A proline in a short loop between helices marked the binding site on probable N-acetyltransferase 14, a bacterial protein represented here by a sequence that may be a single domain. Hydrophobic and acidic side chains lay around it. The starting binder was a helical minibinder of 88 residues. All structures and binding changes came from computational predictions of the interface, and none was measured.

Target: MIIRLLNNNENPPMDLLLLADPSVDNVEEYLKRGECYVAEMNHQIVGVYVLLATRPKTMEVVNVAVAENYQGKGIGKLLVMHAVNTAKEKGFKTIEIGTGNSSISQLALYQKCGFRITGIDRDYFIRHYDIEIFENGIQCRDMIRLSQEL

Starting binder: GAEEEAARAAAYRVLRRILRRRYPRVDARLSDEDFEALLDEAYRLAKRRVREEGLPVSELLFVIFKFFYALLERFMAARGIKVTMPGS

Computed backbone of the complex, before any changes:
Amino acid sequence: MIIRLLNNNENPPMDLLLLADPSVDNVEEYLKRGECYVAEMNHQIVGVYVLLATRPKTMEVVNVAVAENYQGKGIGKLLVMHAVNTAKEKGFKTIEIGTGNSSISQLALYQKCGFRITGIDRDYFIRHYDIEIFENGIQCRDMIRLSQEL
Amino acid sequence: GAEEEAARAAAYRVLRRILRRRYPRVDARLSDEDFEALLDEAYRLAKRRVREEGLPVSELLFVIFKFFYALLERFMAARGIKVTMPGS
């Protein structure tokens, strides 16, 4: 398996990106301004992440996804660690990621990758969505913000 | 063509998953027949938009999603349920 920058002549894995983030406008926006990296196995894209510089010296992982048939195999950790190393190699001082309070596996993954919780935007999903969102039997309410110094 | 059919198939799979996993109240109100009808209409509108605007077929999935979300919001509103899908 290799993780590489998506070539200019390649179509991004739109199905993975939209599965991770159903906000079409957000995905379009950060694909235009960010860098899309893909995990490839046997000439098949099995994972994706997108980096976006959001402030001076701060990089954000704005999308991370692994194809359903490849989940549970440690690919998510490889993608997140690759993103951390990429931001460090580019001279960034901080890398950030956000996820919902209900995304238990993602919270575990990001902390195992060296991220620490640095903030909570309480009721973020309540303010920005008209209908309740659930994951793991837990109502998604809060945006958990995590970061790592590079 | 084959690329368009692949885009519709991806939209079916991803939208079904999003609704089932993240929007169970919407999913409970949306029969399989209604879902298919909304998707078919979104697909038809998206193909027309891509053709008329000269967009590459690689944009088709995004355009399907945009139309599907708009159609779904109208469908639910007609039933007294206000839903704002993300990115709309």

## Valine 14 to isoleucine

Predicted binding by the valine 14 to isoleucine variant trailed that of the starting design, which remained the incumbent. On the binder's first helix, Val14 had rested against target Asp15, Leu18 and Leu19. The variant could not be placed reliably on the target, perhaps because the site had no room for another carbon.

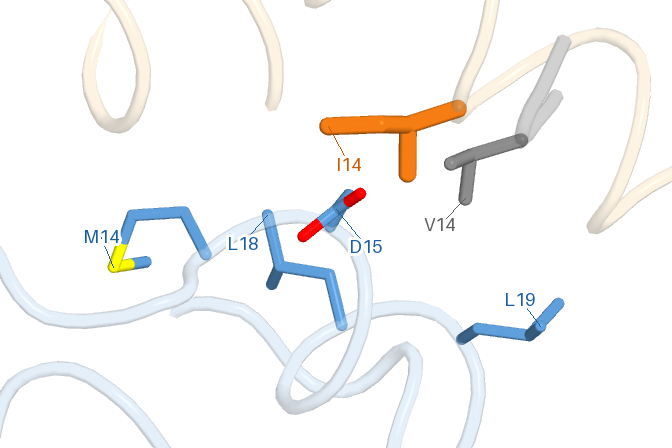
Valine 14 to isoleucine near target Asp15, Leu18 and Leu19, with the old side chain gray, the new one orange and target residues blue. In every panel, a dashed line is a polar contact in that particular model; the discussion ignores those that don't recur across predictions.

## Isoleucine 18 to leucine

Mutating isoleucine 18 to leucine reduced predicted binding. Both side chains touched target Pro22 from the first helix, but neighboring contacts shifted. Binder Arg21 and Arg22 gained interactions, while Arg13, Val14 and Arg17 lost some, suggesting that the different branching resettled the helix.

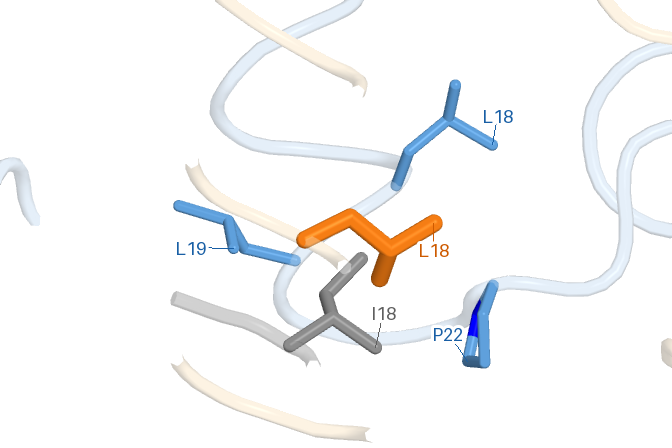
Isoleucine 18 to leucine near target Leu18, Leu19 and Pro22.

## Threonine 84 to isoleucine

With threonine 84 mutated to isoleucine, the binder was expected to attach about as firmly, and the incumbent stayed. In the binder's terminal loop, a hydrogen bond to target Asp130 gave way to simple packing, so the hydroxyl appeared dispensable.

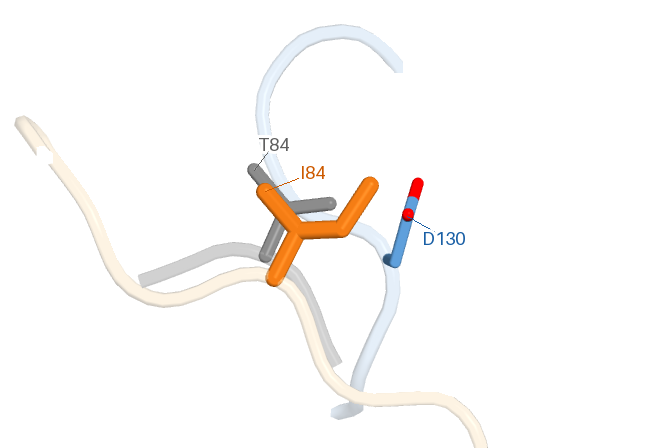
Threonine 84 to isoleucine near target Asp130.

## Phenylalanine 65 to methionine

Modelled binding by the phenylalanine 65 to methionine variant fell below the incumbent's. Methionine still reached target Leu18 and Val24 from the fourth helix, while nearby contacts were both gained and lost. A rigid ring may have covered this hydrophobic patch better than a flexible chain.

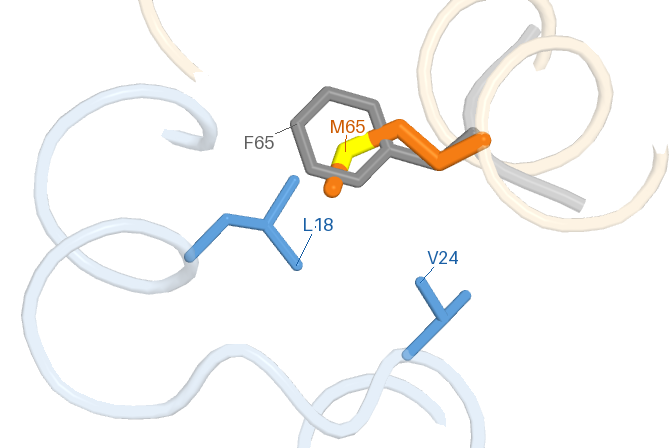
Phenylalanine 65 to methionine near target Leu18 and Val24.

## Lysine 66 to arginine

Mutating lysine 66 to arginine improved predicted binding, and this variant became the incumbent. On the fourth helix, lysine had lain against target Val24 and formed a salt bridge with Glu28. Arginine kept these and added a bridge to Asp25, probably because its broad guanidinium group could span the neighboring acids.

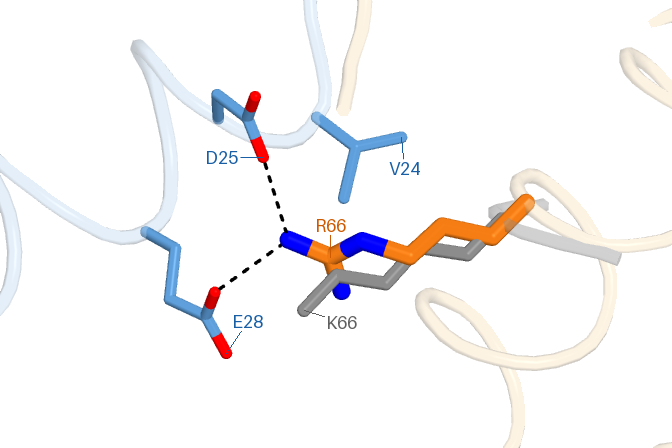
Lysine 66 to arginine near target Val24, Asp25 and Glu28.

## Valine 14 to tyrosine

Carrying valine 14 to tyrosine, the binder was predicted to attach far less firmly. As with isoleucine, no dependable bound arrangement emerged. Both results suggested tight space where valine met target Asp15, Leu18 and Leu19.

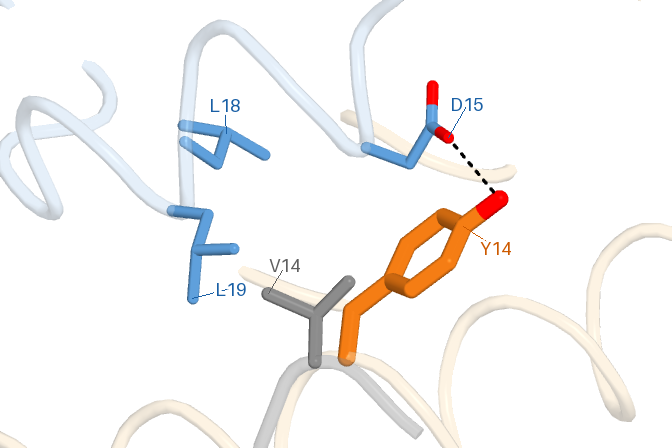
Valine 14 to tyrosine near target Asp15, Leu18 and Leu19.

## Phenylalanine 62 to threonine

Computed binding by the phenylalanine 62 to threonine variant surpassed that of the incumbent, which it replaced. The ring had reached from the fourth helix to target Met14, Leu18, Val24, Val27, Glu28 and Leu31, whereas threonine touched only Met14 and Val24. Binder Glu59 also no longer sat close to target Glu28. Relief of crowding or charge repulsion may have outweighed the lost packing.

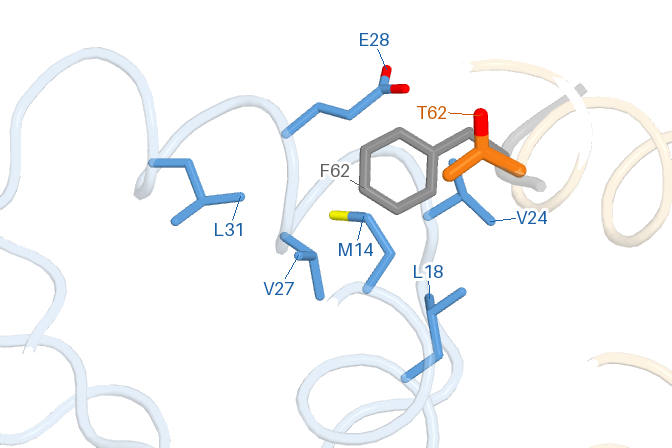
Phenylalanine 62 to threonine near target Met14, Leu18, Val24, Val27, Glu28 and Leu31.

## Valine 83 to phenylalanine

The valine 83 to phenylalanine mutation strengthened predicted binding and was carried forward. Both residues met target Ile131 from the terminal loop. With the ring present, binder Arg25 also packed against Ile131, and the Thr84 backbone gained a hydrogen bond to target Asp130. The larger hydrophobic surface may have seated the loop more closely.

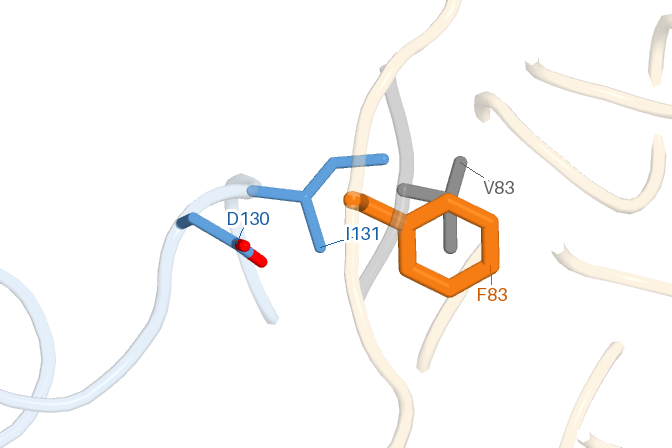
Valine 83 to phenylalanine near target Asp130 and Ile131.

## Threonine 84 to tyrosine

With threonine 84 mutated to tyrosine, the binder was expected to hold less firmly. Tyrosine only grazed target Asp130, losing the side-chain and backbone hydrogen bonds, and binder Arg25 and Thr62 lost some packing. Since isoleucine had been tolerated in an earlier design, bulk was a likelier cause than loss of the threonine hydroxyl.

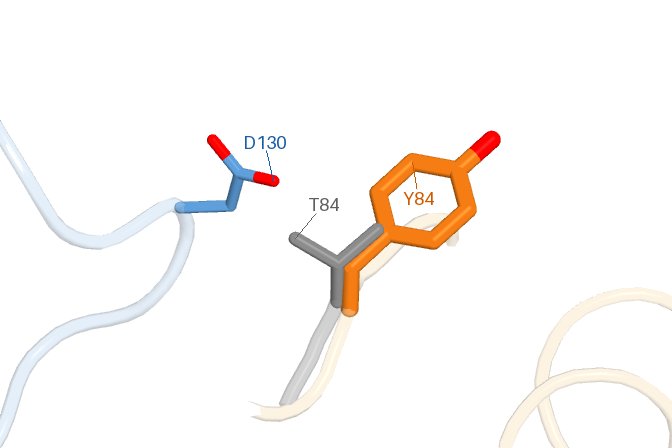
Threonine 84 to tyrosine near target Asp130.

## Tyrosine 23 to arginine

Predicted binding by the tyrosine 23 to arginine variant lagged far behind the incumbent's. From the loop after the first helix, tyrosine had covered target Ile131 and Ile133. Arginine still touched Ile131 and hydrogen-bonded to its backbone, but left Ile133, and binder Arg22 lost its backbone hydrogen bond with target Phe134. A charged chain seemed poorly suited to this hydrophobic surface.

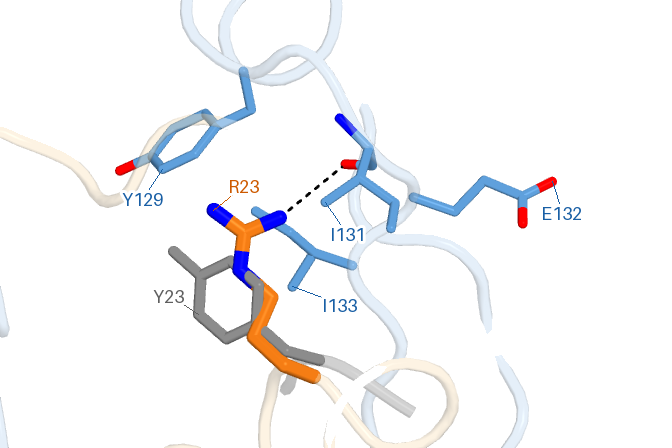
Tyrosine 23 to arginine near target Tyr129, Ile131, Glu132 and Ile133.

## Arginine 25 to phenylalanine

Mutating arginine 25 to phenylalanine lowered computed binding. This second-helix position still packed against target Ile131, but the uncharged ring could not keep the salt bridge with Glu132, which probably explained the decline.

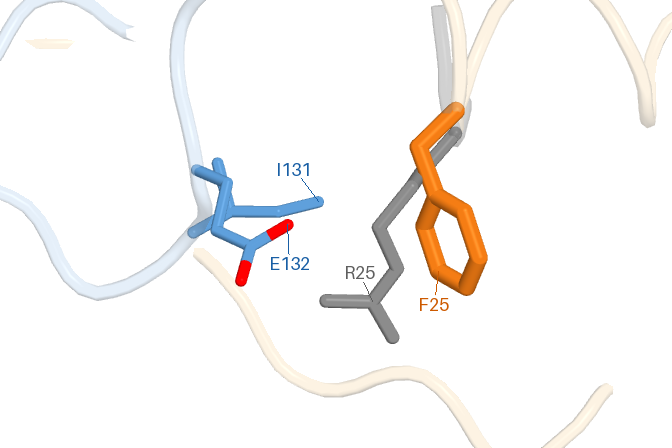
Arginine 25 to phenylalanine near target Ile131 and Glu132.

## Threonine 62 to serine

Carrying threonine 62 to serine, the binder was predicted to attach with similar firmness, so threonine was retained. Serine merely brushed target Met14, Val24 and Glu28, while binder Leu61 gained contact with target Leu18. Small size apparently mattered more here than close packing.

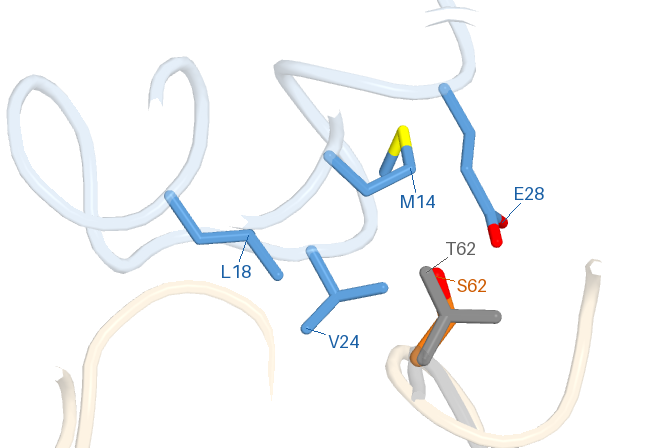
Threonine 62 to serine near target Met14, Leu18, Val24 and Glu28.

## Arginine 13 to tryptophan

Modelled binding by the arginine 13 to tryptophan variant resembled that of the incumbent, which stayed. The first helix lost its salt bridge with target Asp15, and tryptophan found no stable partner. That bridge seemed to contribute little.

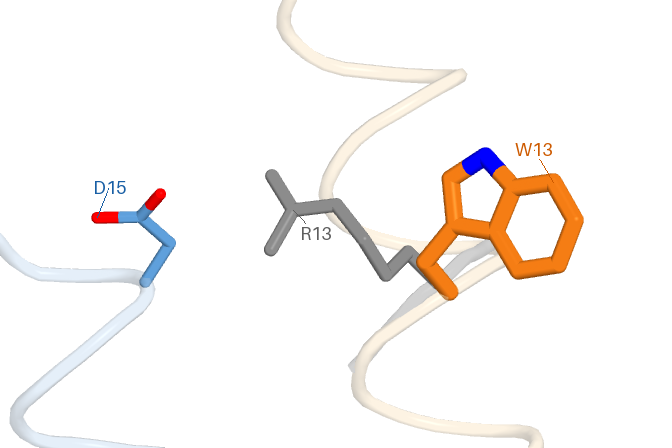
Arginine 13 to tryptophan near target Asp15.

## Isoleucine 18 to glycine

The isoleucine 18 to glycine mutation sharply reduced predicted binding. Contact with target Pro22 disappeared, and binder Arg25 left target Ile131. Glycine offered no side chain to cover the proline and may also have loosened the helix.

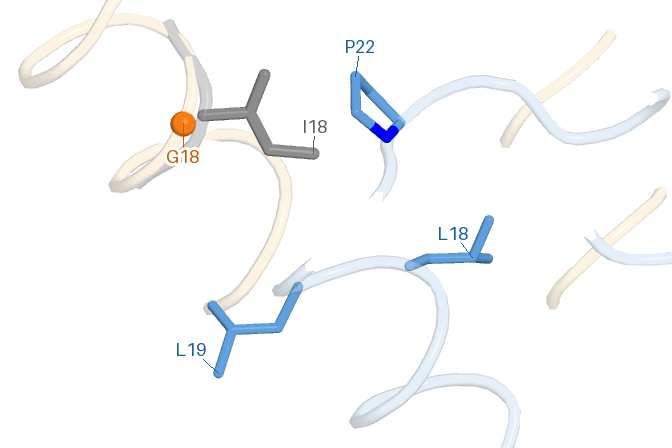
Isoleucine 18 to glycine near target Leu18, Leu19 and Pro22.

## Tyrosine 23 to alanine

With tyrosine 23 mutated to alanine, the binder was expected to attach less firmly. Alanine scarcely reached target Ile131 and left Ile133. Neighboring residues found new contacts, but the backbone hydrogen bonds of binder Arg22 to target Phe134 and of Thr84 to Asp130 were lost. As with arginine, the result suggested that the aromatic ring held this region in place.

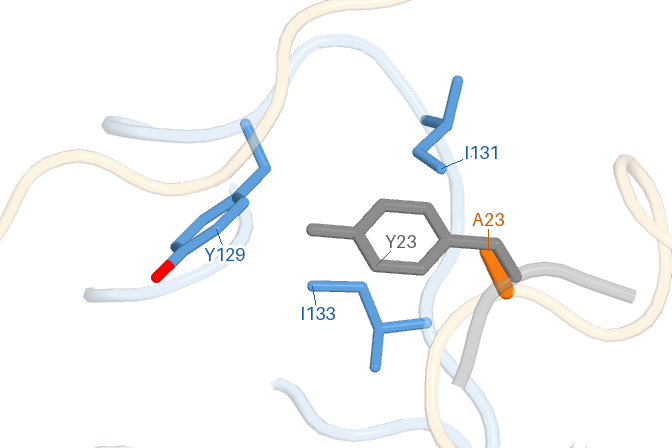
Tyrosine 23 to alanine near target Tyr129, Ile131 and Ile133.

## Isoleucine 18 to tryptophan

Computed binding by the isoleucine 18 to tryptophan variant fell far short of the incumbent's. Tryptophan packed against target Leu19, Asp21 and Pro22 and hydrogen-bonded to the backbone of Leu18 and Leu19. Binder Arg22 and Leu61 also gained contacts, but Val14, Ser58 and Pro86 lost some. The large ring may have shifted the binder at the expense of its overall fit.

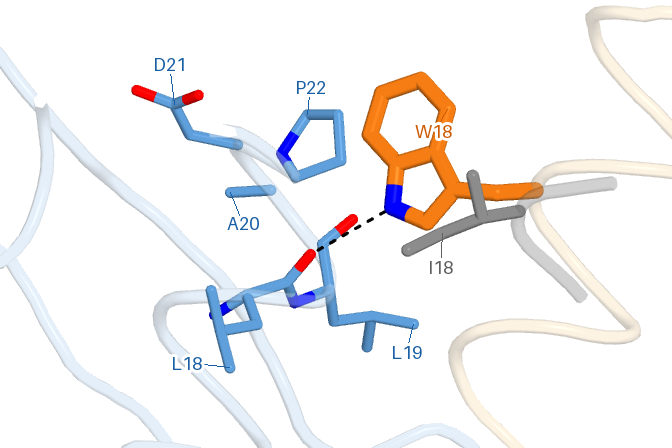
Isoleucine 18 to tryptophan near target Leu18, Leu19, Ala20, Asp21 and Pro22.

## Arginine 21 to alanine

Mutating arginine 21 to alanine did essentially nothing to predicted binding and was not adopted. Either residue made only marginal contact with target Phe134 and Glu135 from the first helix. Binder Arg17 stopped packing against target Glu68, and Arg25 against Ile131, at no evident cost.

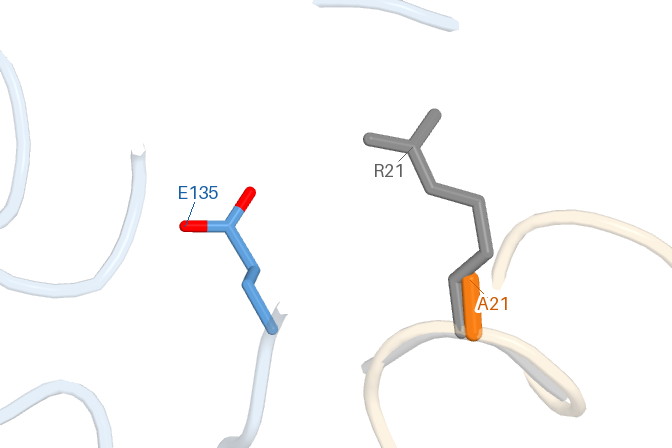
Arginine 21 to alanine near target Glu135.

## Final design and target preferences

The best design combined lysine 66 to arginine, phenylalanine 62 to threonine and valine 83 to phenylalanine. It was predicted to bind far better than the starting design, and its interface was modelled with confidence.

Final binder: GAEEEAARAAAYRVLRRILRRRYPRVDARLSDEDFEALLDEAYRLAKRRVREEGLPVSELLTVIFRFFYALLERFMAARGIKFTMPGS

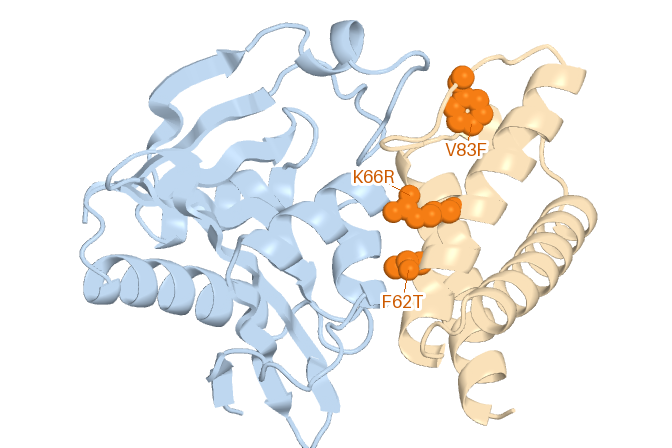
The final complex, with the target pale blue, the binder pale orange and side chains that differed from the start as orange spheres.

The predictions favored closely fitted hydrophobic side chains at the core: binder Val14 against target Asp15 and Leu19, and binder Ile18 against target Pro22. Aromatic rings were preferred at binder position 65, over target Leu18 and Val24, and at positions 23 and 83, around target Ile131. Arginine suited binder position 66, facing target Asp25 and Glu28, and position 25, facing Glu132, whereas the arginines at 13 and 21 were replaceable. Position 62 did best with a small polar residue, and position 84 accepted threonine or isoleucine.

The changes to avoid, by the same predictions, were enlarging binder Val14, reshaping or removing the Ile18 side chain, stripping the ring from Tyr23 or Phe65, neutralizing Arg25 and placing a bulky ring at 62 or 84. Fit appeared to matter more to this target than added contacts.